Side-chain chemistry of a nanobody against a helix-turn-helix protein

A surface that mixes acidic, basic and nonpolar side chains asks a binder to accommodate charges and cover hydrocarbon within one small area. The target here, a helix-turn-helix domain-containing protein from Erysipelotrichaceae, presents such a surface on its helices and adjoining loops. All structures are computed, and every binding change reflects a prediction model's assessment of the interface rather than a measurement.

Target sequence: MTVRRSKQERRAKMRQWLIDLRKDKGLTQEAMAEMLGVTQPSIGLWESGQRTPKPQVAKKVAEILGFDWTKFYEA

Starting nanobody sequence: QVQLVESGGGSVQPGGSLRLSCVVSGYTVSGFNFGWFRQVPGKGLEWVSGITLGGARTYYADSVKGRFTISQDNAKNTVYLQMNSLKPEDTAMYYCAAIDVSGGLPNTTIYWGKGTQVTVSS

Co-folded model of the target and the binder:
Amino acid sequence: MTVRRSKQERRAKMRQWLIDLRKDKGLTQEAMAEMLGVTQPSIGLWESGQRTPKPQVAKKVAEILGFDWTKFYEA
Amino acid sequence: QVQLVESGGGSVQPGGSLRLSCVVSGYTVSGFNFGWFRQVPGKGLEWVSGITLGGARTYYADSVKGRFTISQDNAKNTVYLQMNSLKPEDTAMYYCAAIDVSGGLPNTTIYWGKGTQVTVSS
Repeated sequence: MTVRRSKQERRAKMRQWLIDLRKDKGLTQEAMAEMLGVTQPSIGLWESGQRTPKPQVAKKVAEILGFDWTKFYEA
Repeated sequence: QVQLVESGGGSVQPGGSLRLSCVVSGYTVSGFNFGWFRQVPGKGLEWVSGITLGGARTYYADSVKGRFTISQDNAKNTVYLQMNSLKPEDTAMYYCAAIDVSGGLPNTTIYWGKGTQVTVSS
């Protein structure tokens, strides 16, 4: 079995906790985007780890969706 | 000053229906996105349904699709949640939230109602 180790350290880390939280709340990416007033691609970029919202944005998202905003910044 | 007042909660048997109302004052209802949320004691807030500016689009959590309908009446400045085929698991405090997204994140403003209790007894 081949394990692809060397490249994964440079790729964005998926935020599975955010995907799970959204699905647990019954939200599609589109519904979440509409609720927050952002685009659906923005949700995708946050969930894939390709974009990290700045603290002020993270706090507002967390307020609306009911989680600890610092989860965006946990290793 | 924007205020939201929910009403229409109460006790009902499984299979019954209730209609929740959220009366908005201090601003026109067409200027917000709205959401209905619910909370069971000891659990986090759960999103139930949403309606976008002017009623253009509606969204539902999978657990309520086909049973709940969100709507708004701009003339009465009111948002509704029609709840049919109610189940014991729908028992919760229901909150209306008005979300002004015109400023873009992080300048979004959220106004919360006080909540109305829905109890579905088996």

Residues are numbered sequentially along each chain, without an antibody numbering scheme. Each mutant is made from, and compared with, the best design so far, called the parent.

Owing to Tyr59Ser, in the binder's CDR2 loop, the complex is predicted to weaken greatly. The tyrosine rests against target Ala31, whereas the serine mutant cannot be placed reliably on the target. A small polar side chain may leave that nonpolar spot uncovered.

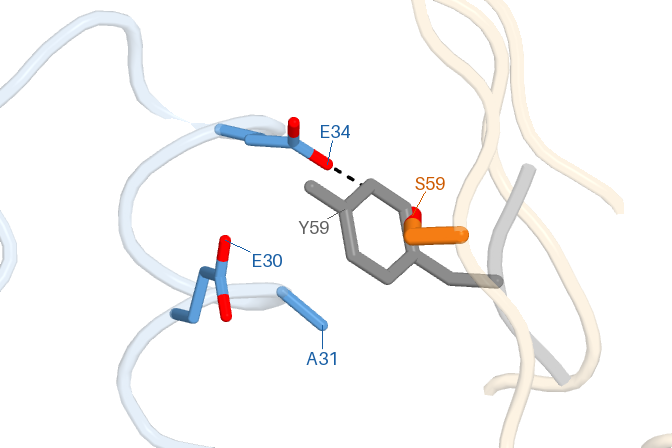
Tyr59Ser beside target Glu30, Ala31 and Glu34, with the old side chain gray, the new one orange and target residues blue. Each close-up shows one of several predicted models, with close polar atoms joined by dashes; a bond that most other predictions lack is treated as absent in the text.

For Arg57Tyr, also in CDR2, the predicted consequence for complex formation is a loss. The arginine forms salt bridges with target Glu30 and Glu34. The mutant has no dependable modelled arrangement, but a neutral ring cannot supply that charge pairing, which is the likely cost.

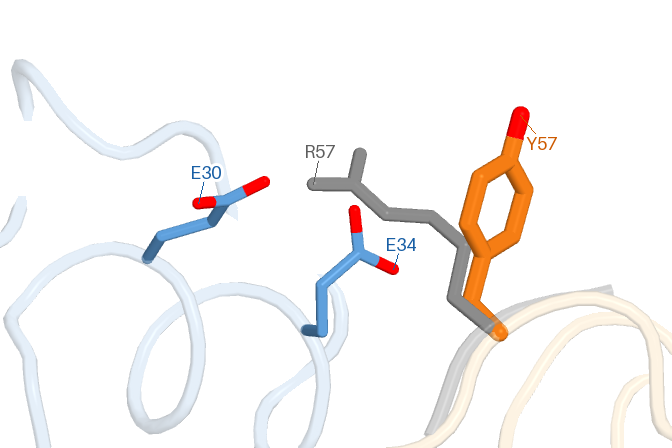
Arg57Tyr beside target Glu30 and Glu34.

Of the parent and the Tyr59Lys/Leu105Tyr mutant, the better predicted binder is the parent. There, Tyr59 covers target Ala31, and Leu105 in CDR3 lies against target Val38, Val57 and Lys60. The mutant's placement is uncertain, and the added charge cannot be judged apart from the bulkier ring.

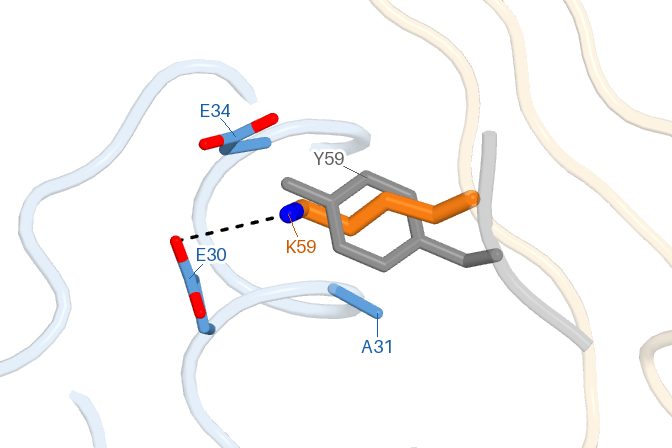
Tyr59Lys beside target Glu30, Ala31 and Glu34.

The CDR3 edit Pro106Val is predicted to be affinity-reducing. Proline contacts target Gln56 and Val57, while the valine mutant finds no convincing position. Since valine is also small and nonpolar, proline's restraint on the loop backbone may be what matters.

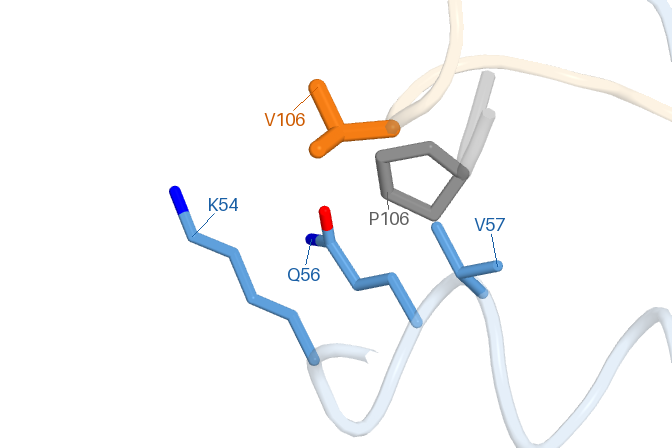
Pro106Val beside target Lys54, Gln56 and Val57.

The computed effect of Arg57Lys on binding is roughly neutral, and the parent is retained. Lysine keeps the salt bridge to target Glu30 but not the one to Glu34. This suggests that positive charge matters more here than arginine's particular shape.

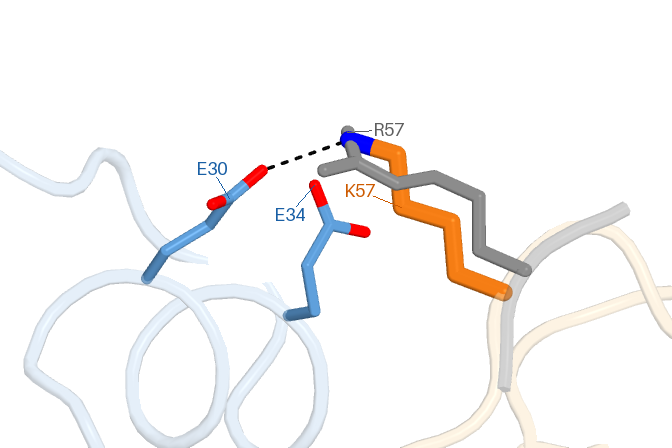
Arg57Lys beside target Glu30 and Glu34.

In the Tyr59Met mutant, the modelled interaction is strengthened, and this design becomes the parent. Where tyrosine met target Ala31, methionine lies along Glu30, Ala31 and Glu34, perhaps because a flexible nonpolar chain follows the helix more closely. Binder framework residue Trp47 gains a backbone-to-backbone hydrogen bond with target Lys25 and trades contact with Met35 for Ala31, while binder Ile99 picks up target Met35.

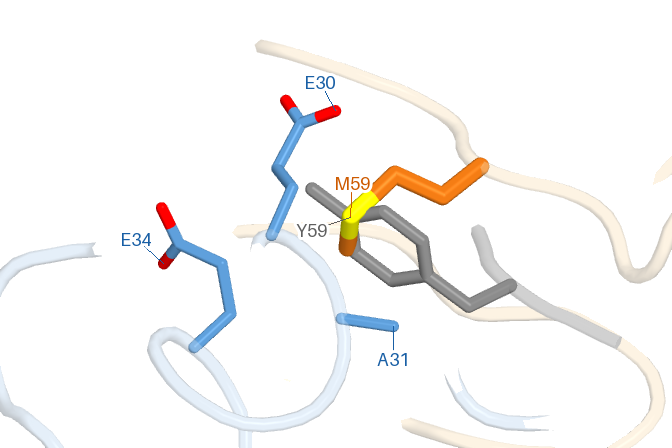
Tyr59Met beside target Glu30, Ala31 and Glu34.

With Met59Asn, the complex is expected to weaken sharply. Asparagine still touches target Ala31 and forms a hydrogen bond to Glu34, but gives up methionine's packing along both glutamates. As with serine, a short polar group seems a poor substitute for nonpolar coverage.

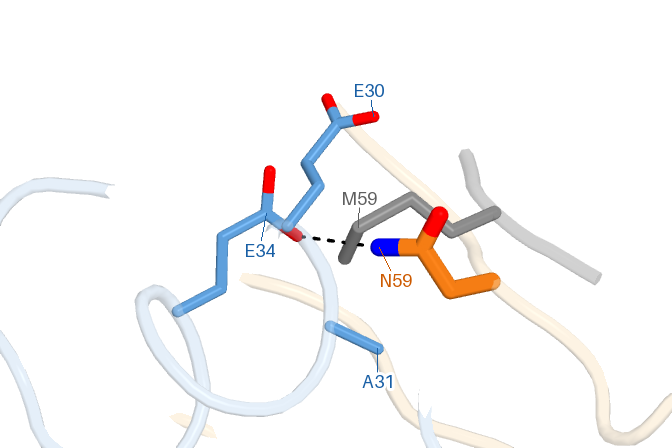
Met59Asn beside target Glu30, Ala31 and Glu34.

Met59Tyr and Leu105Asp together bring a predicted loss in complex formation. Tyrosine keeps methionine's partners, but aspartate holds none of leucine's contacts with target Leu36, Val38, Val57 and Lys60. The binder shifts, and its Arg57 loses the salt bridge to target Glu30. A carboxylate probably suits leucine's largely nonpolar patch poorly, although the return to tyrosine may also contribute.

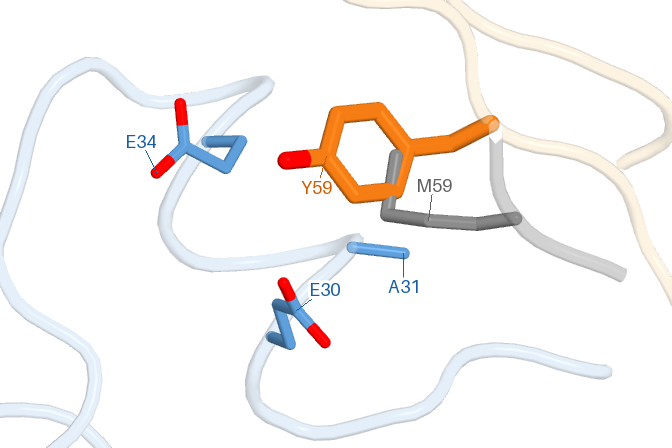
Met59Tyr beside target Glu30, Ala31 and Glu34.

Between the parent and the Pro106Glu mutant, predicted binding favors the parent. Proline lies against target Gln56, Val57 and Lys60, whereas glutamate retains only Gln56 and forms no salt bridge with the lysine. Like the valine result, this is consistent with proline shaping the loop.

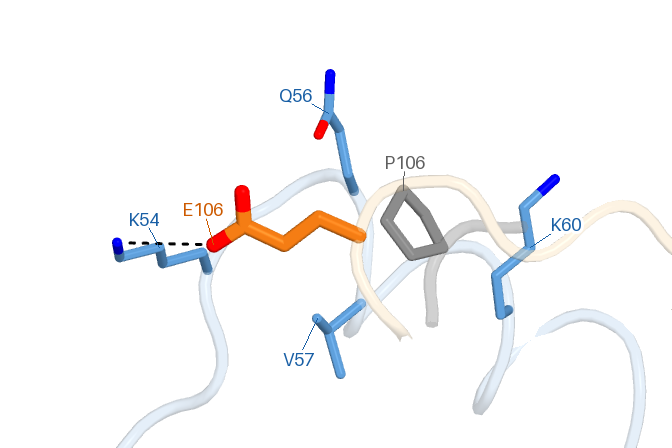
Pro106Glu beside target Lys54, Gln56, Val57 and Lys60.

Arg57Ser is computed to be strongly affinity-reducing. The salt bridges to target Glu30 and Glu34 disappear, serine makes no lasting contact, and the binder changes position. Serine lacks both the reach and the charge that arginine and lysine share, which probably explains the loss.

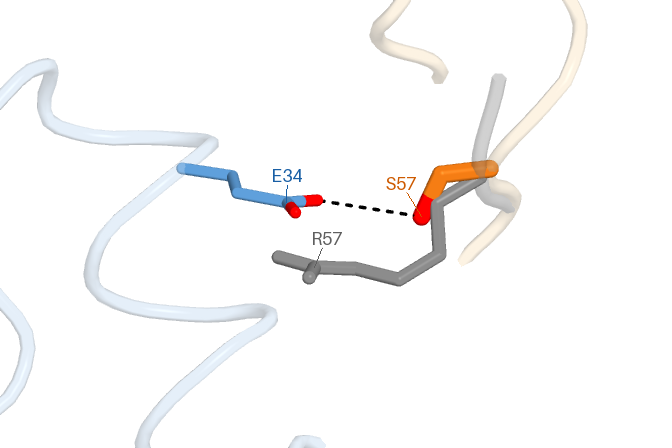
Arg57Ser beside target Glu34, with the old binder laid onto the new pose.

The predicted effect of the CDR3 edit Thr109Gly on binding is positive, and it is carried forward. Threonine has no persistent target contact and glycine only grazes target Lys60, so direct contacts do not explain the gain. Added backbone freedom may let the binder settle differently. In the shifted complex, binder Asn33 gains a hydrogen bond to the backbone of target Met35 and binder Phe37 meets target Ile64, while binder Leu105 leaves target Leu36 and Val38.

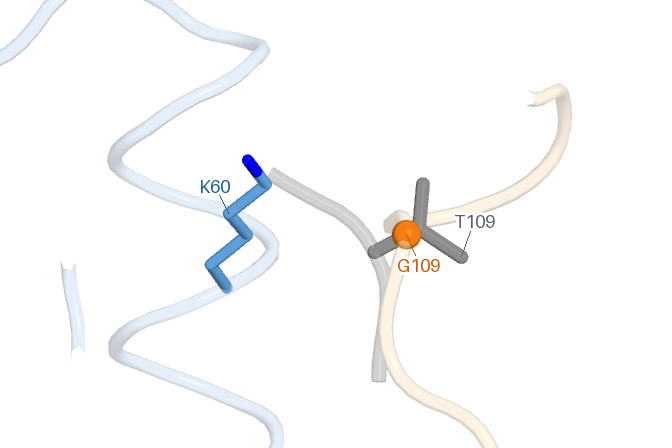
Thr109Gly beside target Lys60, with the old binder laid onto the new pose.

When Arg57Ser is made in this new parent, the modelled interaction is weakened. Arginine pairs with target Glu30 and Glu34 and also lies against the latter, which serine scarcely reaches. The penalty is smaller than before, but the long cation still appears useful.

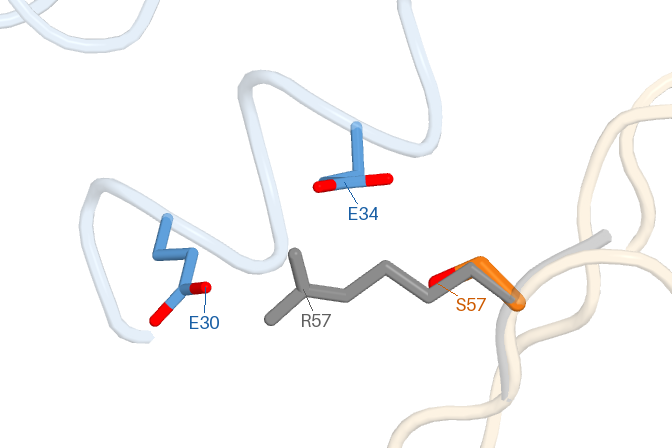
Arg57Ser beside target Glu30 and Glu34.

Owing to Phe34Ile in CDR1 and Ile110Val in CDR3, the complex is predicted to strengthen, and both edits enter the parent. Binder residue 34 only brushes target Met35 before and after, and valine keeps isoleucine's contacts with target Lys60, Glu63 and Ile64. Binder Ile99 newly reaches target Ile64, which hints at subtle repacking, but neither edit can be credited alone.

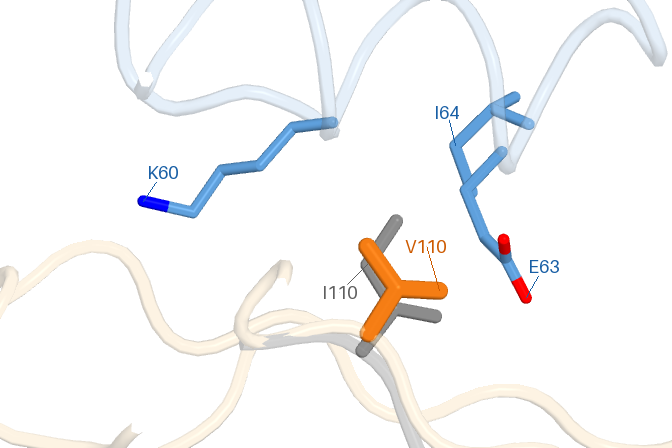
Ile110Val beside target Lys60, Glu63 and Ile64.

For Asn33Asp in CDR1 with Thr108Val in CDR3, the expected consequence is a large loss of binding. In the parent, Asn33 hydrogen-bonds to the backbone of target Glu34 and Met35, and Thr108 touches target Lys59. No reliable arrangement emerges for the mutant. An aspartate side chain cannot donate hydrogen bonds and brings negative charge near target Glu34, though removing threonine's hydroxyl may matter too.

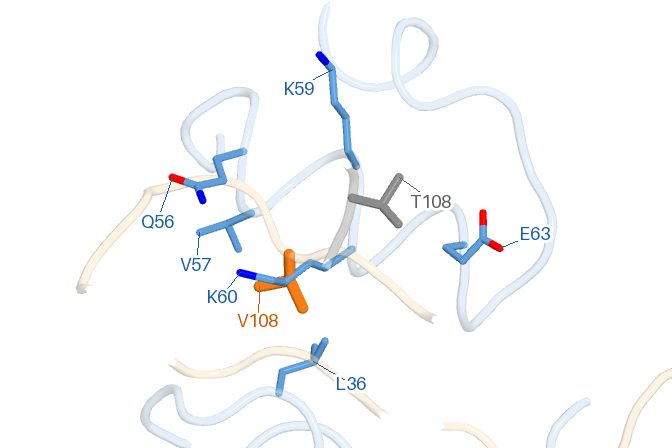
Thr108Val beside target Leu36, Gln56, Val57, Lys59, Lys60 and Glu63, with the mutant laid onto the earlier design's pose.

Of the parent and the CDR2 mutant Thr52Trp/Leu53Arg, the better predicted binder is the mutant, which becomes the parent. Threonine hardly reaches target Glu34, whereas tryptophan covers both Glu34 and Met35. Arginine replaces a leucine that had no stable target contact and adds a salt bridge to Glu34. Broader packing and complementary charge are both plausible contributors, but they are not tested separately.

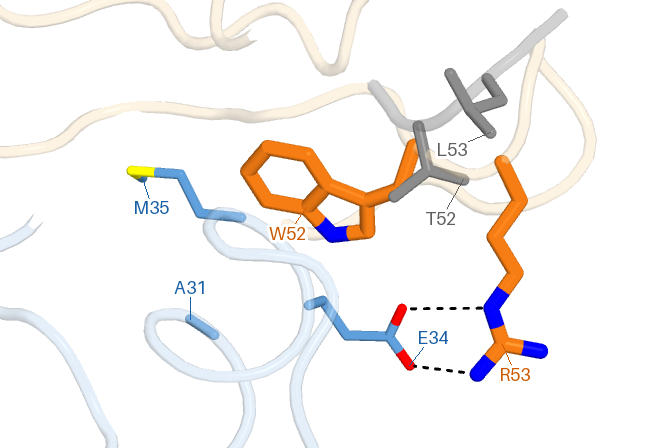
Thr52Trp and Leu53Arg beside target Ala31, Glu34 and Met35.

The combination of Asn33Arg and Trp52His is predicted to be affinity-reducing. Arginine keeps the hydrogen bond to the backbone of target Glu34 and reaches Gly37, but loses the bond to Met35. Histidine exchanges tryptophan's packing for a hydrogen bond to Glu34. Either change could account for the decline.

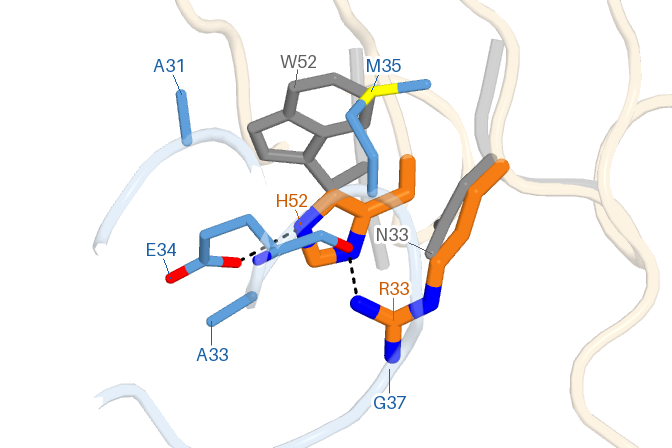
Asn33Arg and Trp52His beside target Ala31, Ala33, Glu34, Met35 and Gly37.

The best design overall carries Phe34Ile, Thr52Trp, Leu53Arg, Tyr59Met, Thr109Gly and Ile110Val. Its predicted binding is far better than that of the starting nanobody, and its interface is modelled with confidence.

Final nanobody sequence: QVQLVESGGGSVQPGGSLRLSCVVSGYTVSGFNIGWFRQVPGKGLEWVSGIWRGGARTMYADSVKGRFTISQDNAKNTVYLQMNSLKPEDTAMYYCAAIDVSGGLPNTGVYWGKGTQVTVSS

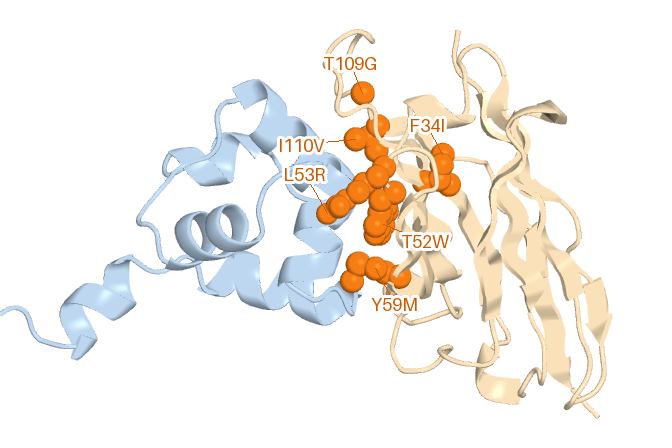
The final complex, with the target pale blue, the binder pale orange and the side chains that differ from the start as orange spheres.

The predictions favor a binder that meets target Glu30, Ala31, Glu34 and Met35 with both positive charge and nonpolar coverage. On the binder, that means a long cation at 57, flexible methionine at 59, and the pair Trp52 and Arg53, with Asn33 bonding to the target backbone. Framework residues Phe37, Leu45 and Trp47 add packing, and Trp47 also bonds to the backbone of target Lys25. In CDR3, Ile99, Val101, Thr108 and Val110 provide compact, uncharged contacts extending to target Lys60 and Ile64, while Pro106 and Gly109 are favored, possibly for loop shape. The predictions argue against short polar residues at 59, loss of the charge at 57, and valine or glutamate at 106. Replacements of Asn33, Trp52, Leu105 and Thr108 also fare poorly, although that evidence comes only from paired edits.